# Mutating a minibinder against Riemerella columbina arsenate reductase

The target was arsenate reductase (glutaredoxin) from Riemerella columbina.

Target sequence: MKTTLYHNNRCSKSRCALDYLKEHESNVEVVDLLKDNITKSQLEEVLSLLNMKPSELIRTSDKYFKDNFEQKEYSEEDYLNIMLEHPRLIQRPIVVKNNKAAIGRPLERVIEIL

Starting binder sequence: QRHFNFNFDFKTEEEMAKQVFDDFMRVKKEYGEEALMKAKDQVLLPYLKEHGLEKYEDAAENVYEEVLDQ

Here is the predicted structure of the unmutated complex.
């Protein structure tokens, strides 16, 4: 059974989740939010499994977001497209397994779906 | 082994962000990005935990990322 981690190596909580998964899971796929492209279908799946809107998943506290996007009103489709173009703005870590997803804040949320 | 001489003296998130930004800019300039990540992970975040300031961990990571983007 594949476990997918949407990972940002700059984030200590994301590294904590990676370490836990490597120790406890047999098949871990890592999507690097700093280097990899994320597809629309991947992001839509994550949003659906988390039961979240794009506006709830995007990191509005990030300085890059504040400097480049905070000045405007956006639709949910706009937030989705912003995250597709700038995956660093996606909350991290995100773990997907068995048609369930969790944001690893705290790590216990991830453990609950494994 | 590299060690960092930080005199953390902050009581608010804003004070932390200002002080950490200045300290981390110096670390990045003098020692590079690997040293900066170590300063965050091995010095700042443990300090926050030890002093009951875990609520500032997200802000600290945001400051670190801002420094990397400079």
């Amino acid at each position: 059974m594949k476990t997918t981690l949407y990972h940002n190596n700059r984030c200590s909580k994301s590294r904590c989740a990676l370490d836990y998964l490597k120790e406890h899971e047999s098949n871990v796929e890592v999507v690097d939010l700093l280097k990899d492209n994320i597809t629309k279908s991947q992001l839509e799946e994550v949003l659906s499994l988390l039961n979240m809107k794009p506006s709830e998943l995007i990191r509005t506290s990030d300085k890059y977001f504040k400097d480049n996007f905070e000045q405007k009103e956006y639709s949910e489709e706009d937030y989705l497209n912003i995250m597709l173009e700038h995956p660093r703005l996606i909350q991290r870590p995100i773990v997907v397994k068995n048609n369930k997803a969790a944001i690893g804040r705290p790590l216990e949320r991830v453990i609950e779906i494994l | 082994q590299r060690h960092f001489n930080f005199n953390f003296d902050f009581k608010t998130e804003e004070e932390m962000a200002k002080q950490v930004f200045d300290d981390f800019m110096r670390v990045k300039k003098e020692y590079g990005e690997e040293a900066l990540m170590k300063a965050k992970d091995q010095v700042l975040l443990p300090y926050l935990k030890e002093h009951g300031l875990e609520k500032y961990e997200d802000a600290a990571e945001n400051v670190y990322e801002e420094v990397l983007d400079q």

All structures and binding outcomes here were computed predictions, with no affinity measurements behind them.

## Round 1: D41N

The binder with D41N was predicted to underperform the parent sequence. On the binder's helix 2, D41 had formed a salt bridge with target R15, and the variant gave no reliable binding pose. Asparagine has nearly the shape of aspartate without its charge, which suggested that the charge mattered here. The mutation was dropped.

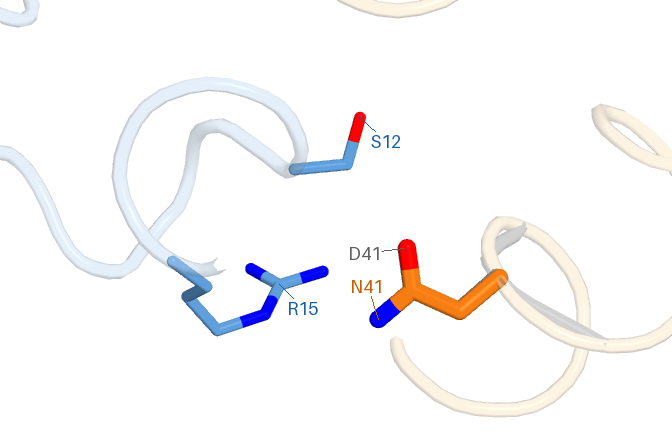
D41N laid onto the parent's pose near target S12 and R15, with the old side chain in gray, the new one in orange and target residues in blue. Throughout, dashed lines are the polar contacts of just the one model drawn; some don't hold up in repeat predictions, and the text doesn't count them.

## Round 2: M37Q

With M37Q in place, predicted binding fell. M37, a turn earlier on helix 2, had rested against target R15, whereas the glutamine variant could not be placed with confidence. A polar amide may have been a poorer partner than methionine for the arginine's hydrocarbon stretch. M37 stayed.

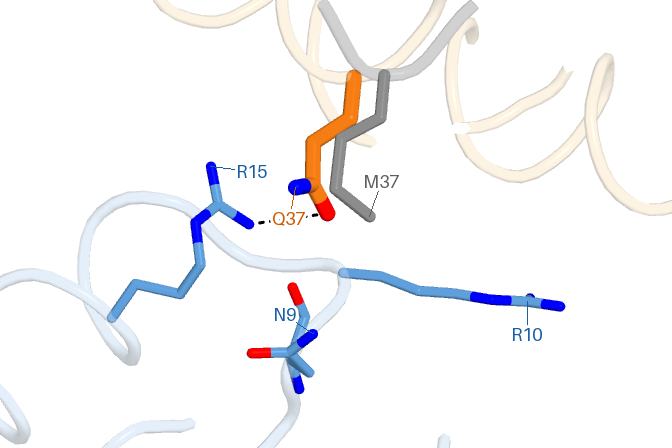
M37Q with target N9, R10 and R15.

## Round 3: D58N

Once D58N was introduced, the design became a weaker binder in the prediction. D58, on helix 3, had paired with target R105, and the variant had no dependable pose. A neutral amide cannot form that salt bridge, which plausibly accounted for the loss. The parent was kept.

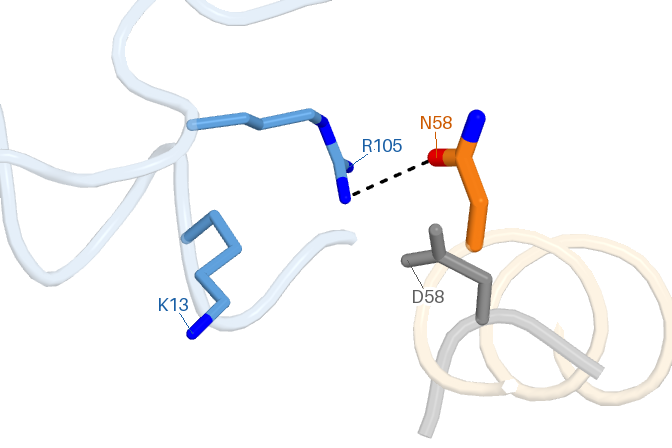
D58N with target K13 and R105.

## Round 4: N62Y

For N62Y, computed binding deteriorated relative to the parent sequence. The binder's N62, on helix 3, had hydrogen-bonded to target R59. With tyrosine, no convincing complex emerged, perhaps because the ring was too bulky for a spot occupied by a small amide. The mutation was discarded.

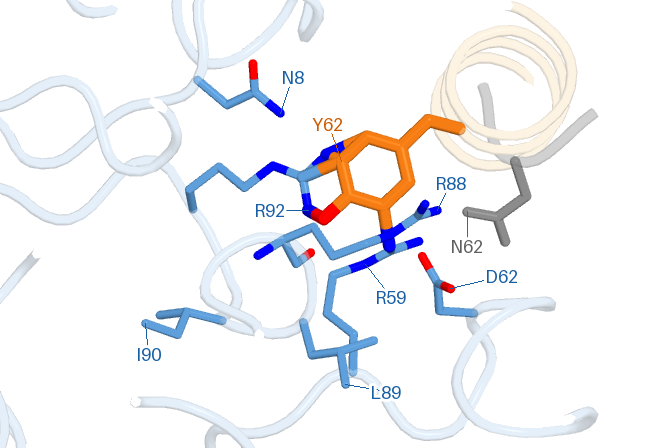
N62Y among target residues including R59, D62, R88 and R92.

## Round 5: L45N

Predicted affinity following L45N turned out higher. At this helix 2 position, leucine and asparagine alike only grazed target S12, so the local contact did not explain the gain.

The changes lay elsewhere. Binder E33 gained a salt bridge with target R10, binder Y64 hydrogen-bonded to that residue's backbone, and the backbone of binder L68 also bonded to R10. Binder K40 no longer sat near the like charge of target R15, while binder D58 and N62 lost their links to target R105 and R59. A small shift in the pose may have been responsible. L45N was carried forward.

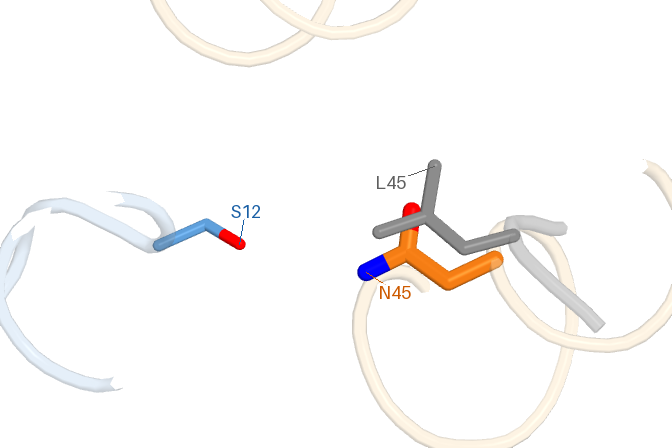
L45N beside target S12, with the old binder laid onto the new pose.

## Round 6: D41E

The binder with D41E was predicted to fall far short of the parent sequence. D41 had been hydrogen-bonding to target S12 as well as pairing with R15, and the variant yielded no trustworthy pose. Glutamate keeps the charge but adds a methylene. Taken with D41N, this implied that the site needed both the charge and the short reach of aspartate, which was retained.

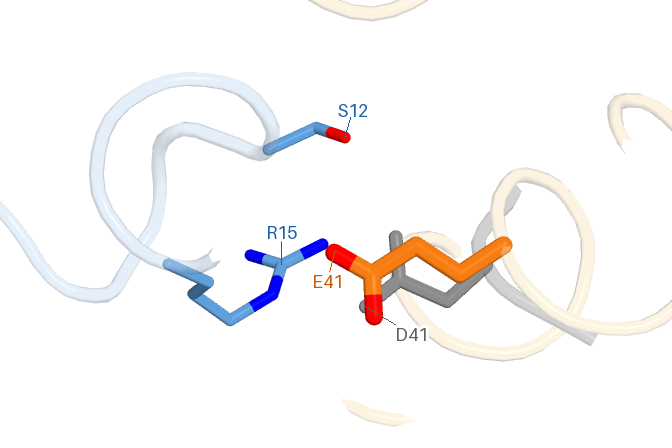
D41E laid onto the parent's pose near target S12 and R15.

## Round 7: M37Q

With M37Q in place on the L45N background, modelled binding fell. In this parent M37 lay against both R10 and R15 of the target, and glutamine again left the pose uncertain. Methionine's nonpolar contact may have helped to seat this version of the binder, and it stayed.

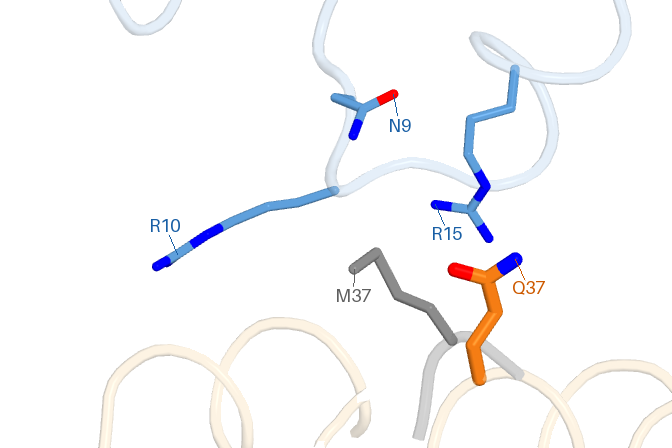
M37Q in the L45N background, with target N9, R10 and R15.

## Round 8: E57D

Once E57D was introduced, the design was predicted to be a much tighter binder. E57, on helix 3, had paired with target K13 in the starting design but held no consistent target contact in the current parent. D57 both packed against K13 and formed a salt bridge with it. The shorter, less flexible side chain probably held its charge in a more useful place.

Binder N45 also gained a hydrogen bond to target S12, binder E61 packed against that serine, and binder D58 recovered its salt bridge with target R105. The bonds to target R10 gained in round 5 disappeared, so they were evidently dispensable. E57D joined the parent sequence.

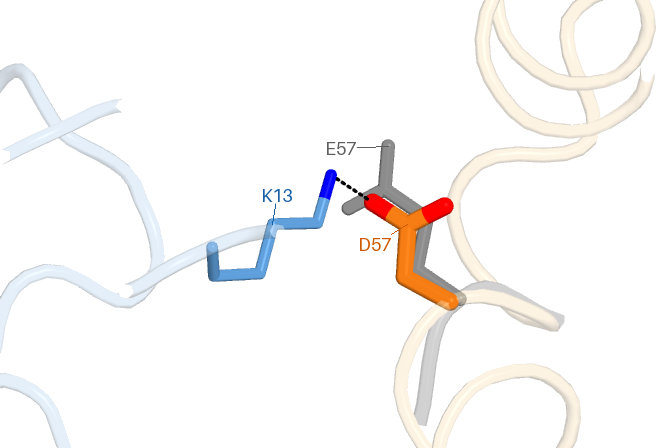
E57D beside target K13, with the old binder laid onto the new pose.

## Round 9: M37Q

For M37Q on the L45N+E57D background, predicted binding remained about level with the parent sequence. Glutamine lay against target R15 just as methionine had. A better anchored interface may have tolerated a swap that the earlier parents could not. With no clear gain, M37 was kept.

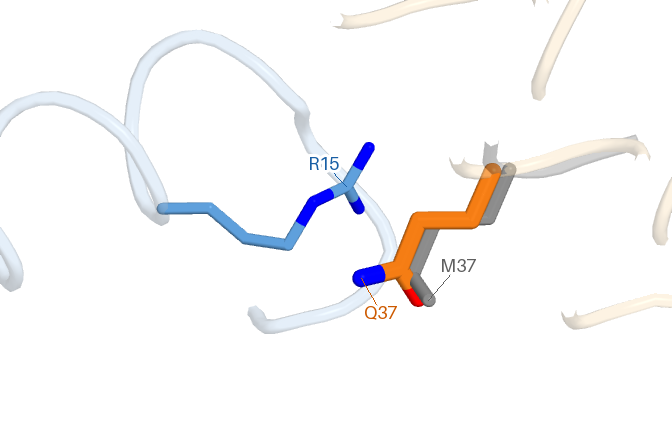
M37Q in the L45N+E57D background, beside target R15.

## Round 10: K40M

Computed affinity following K40M turned out higher. K40, on helix 2, had hydrogen-bonded to target S12, and M40 packed against that residue instead. Binder E61 gained contact with target C11, and binder Y64 with target R15. Methionine kept a long, unbranched chain while removing a positive charge from an arginine-rich neighborhood, which likely outweighed the lost hydrogen bond. K40M was carried forward.

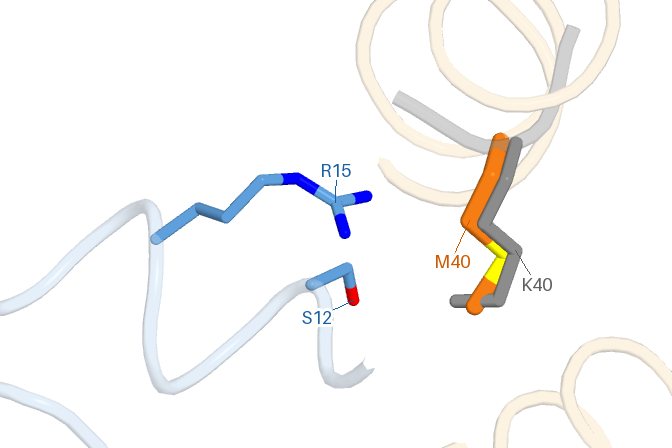
K40M with target S12 and R15.

## Round 11: E61K

The binder with E61K was expected to bind far more weakly than the parent sequence. E61, on helix 3, had nestled against target C11 and S12, hydrogen-bonding to both the backbone and the side chain of S12. The variant had no credible pose. Lysine cannot accept those hydrogen bonds, and its charge probably opposed the nearby basic residues. E61 stayed.

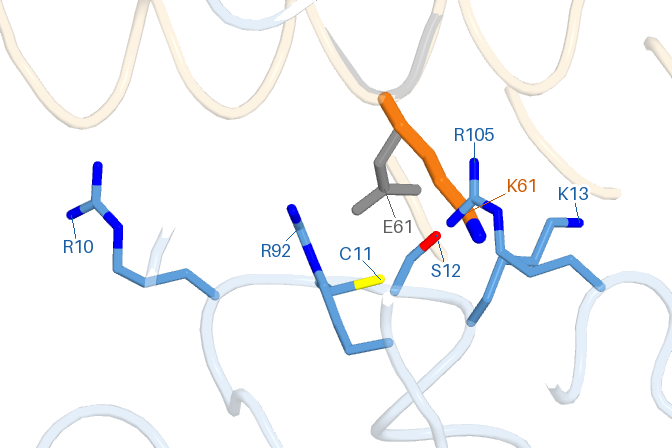
E61K laid onto the parent's pose near target C11, S12, K13, R92 and R105.

## Round 12: E61L

With E61L in place, predicted binding fell sharply. Leucine could in principle pack against target C11 and S12 but had no way to hydrogen-bond through its side chain, and the complex was not confidently modelled. Since a neutral residue also fared badly, losing the carboxylate seemed costly even without added repulsion. The mutation was dropped.

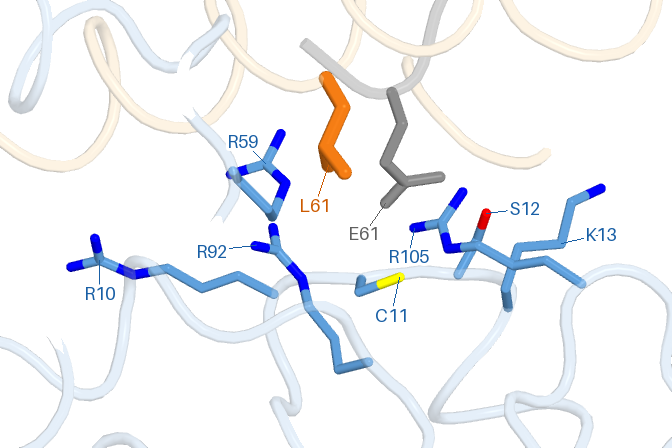
E61L among target residues including C11, S12, R92 and R105.

## Round 13: M40I

Once M40I was introduced, the design became a much weaker binder in the model. Unlike methionine, isoleucine kept no lasting contact with target S12 or any other target residue. Binder E61 stopped packing against S12, and binder Y64 lost its packing and hydrogen bond with target R15. New contacts from E61 to target R105 and from Y64 to target R10 did not compensate. The shorter, branched side chain apparently lacked the reach, so M40 stayed.

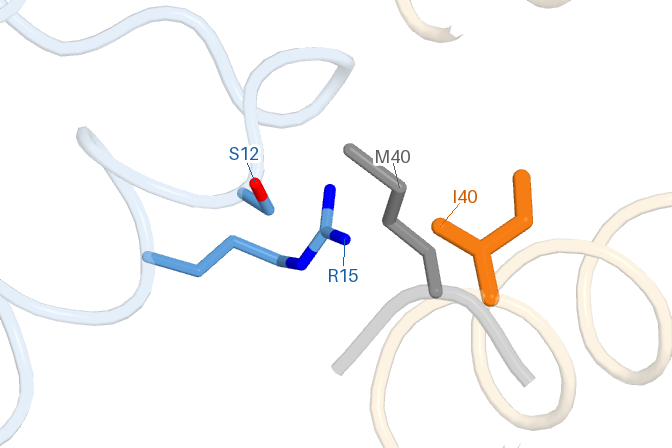
M40I with target S12 and R15.

## Round 14: D69E

For D69E, predicted binding deteriorated markedly relative to the parent sequence. At the end of the binder's helix 3, both aspartate and glutamate formed salt bridges with target R10 and R88, so the contacts did not explain the drop. The longer side chain may have been costlier to hold in position. D69 was retained.

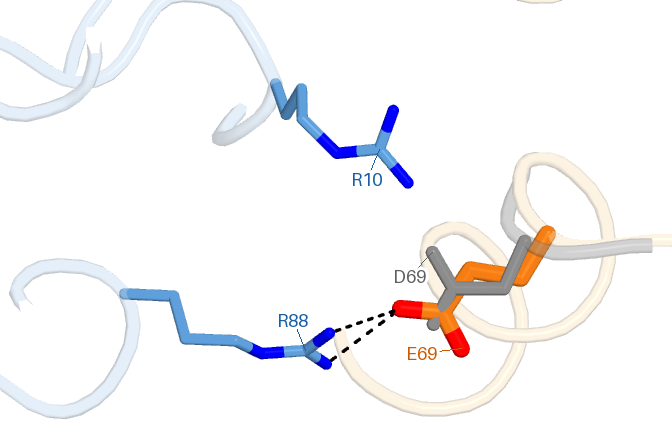
D69E with target R10 and R88.

## Round 15: E61R

Modelled affinity following E61R turned out far lower. The variant had no reliable pose in which to replace glutamate's contacts with target C11 and S12. Arginine donates hydrogen bonds where glutamate accepts them, and together with lysine and leucine it pointed to a need for an acceptor, probably a negatively charged one. E61 stayed.

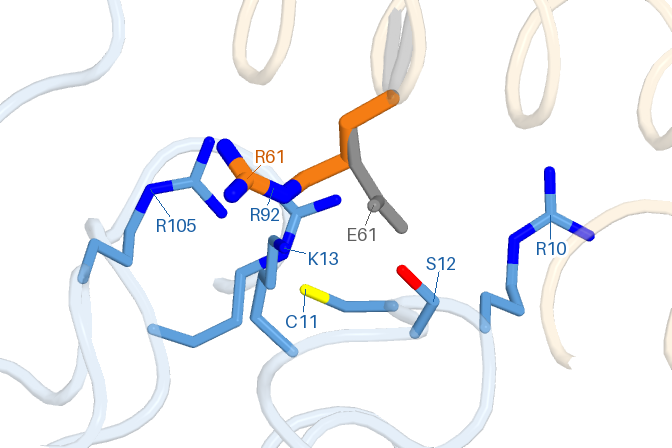
E61R laid onto the parent's pose near target C11, S12, K13, R92 and R105.

## Round 16: M40F

The binder with M40F was predicted to trail the parent sequence by a wide margin. F40 still lay against target S12, but binder D57 lost its packing with target K13, and binder E61 lost its packing with C11 and S12. The rigid ring may have held helix 3 slightly off the target. With M40I, this suggested that shape mattered as well as hydrophobicity. M40 was kept.

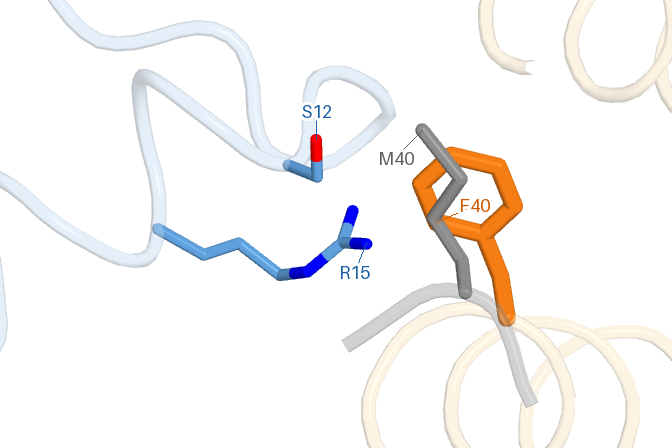
M40F with target S12 and R15.

## The final design

The best design carried K40M+L45N+E57D. It had a confidently modelled interface and was predicted to bind far better than the starting sequence.

Final binder sequence: QRHFNFNFDFKTEEEMAKQVFDDFMRVKKEYGEEALMKAMDQVLNPYLKEHGLEKYDDAAENVYEEVLDQ

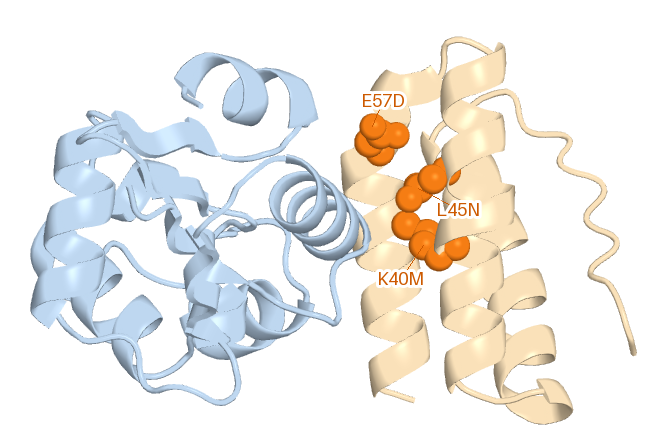
The whole final complex, with the target in pale blue, the binder in pale orange and the side chains that differ from the start as orange spheres.

## What the predictions favor

The predictions favor an acidic binder face against this basic site. Binder D41 paired with target R15, D57 with K13, D58 with R105, and D69 with R10 and R88. Length mattered too, as aspartate did far better than glutamate at 41, 57 and 69. Binder E65 bridged target R59, R88 and R92 despite lying near target D62, though it was never varied.

Around target S12, the models favor glutamate at binder position 61 for hydrogen bonding, a flexible, uncharged methionine at 40 for packing, and a small polar asparagine at 45. Binder N62 supplied hydrogen bonds to target R59 and S61. Binder M37 and Y64 against target R15, and L68 against R10, completed the interface. Methionine was the safer choice at 37, where glutamine was tolerated only once E57D was present.

The changes to avoid, by these predictions, are neutralizing binder D41 or D58, lengthening the aspartates at 41, 57 or 69, putting a basic or hydrophobic residue at 61, using a charged, branched or aromatic one at 40, and placing a bulky ring at 62.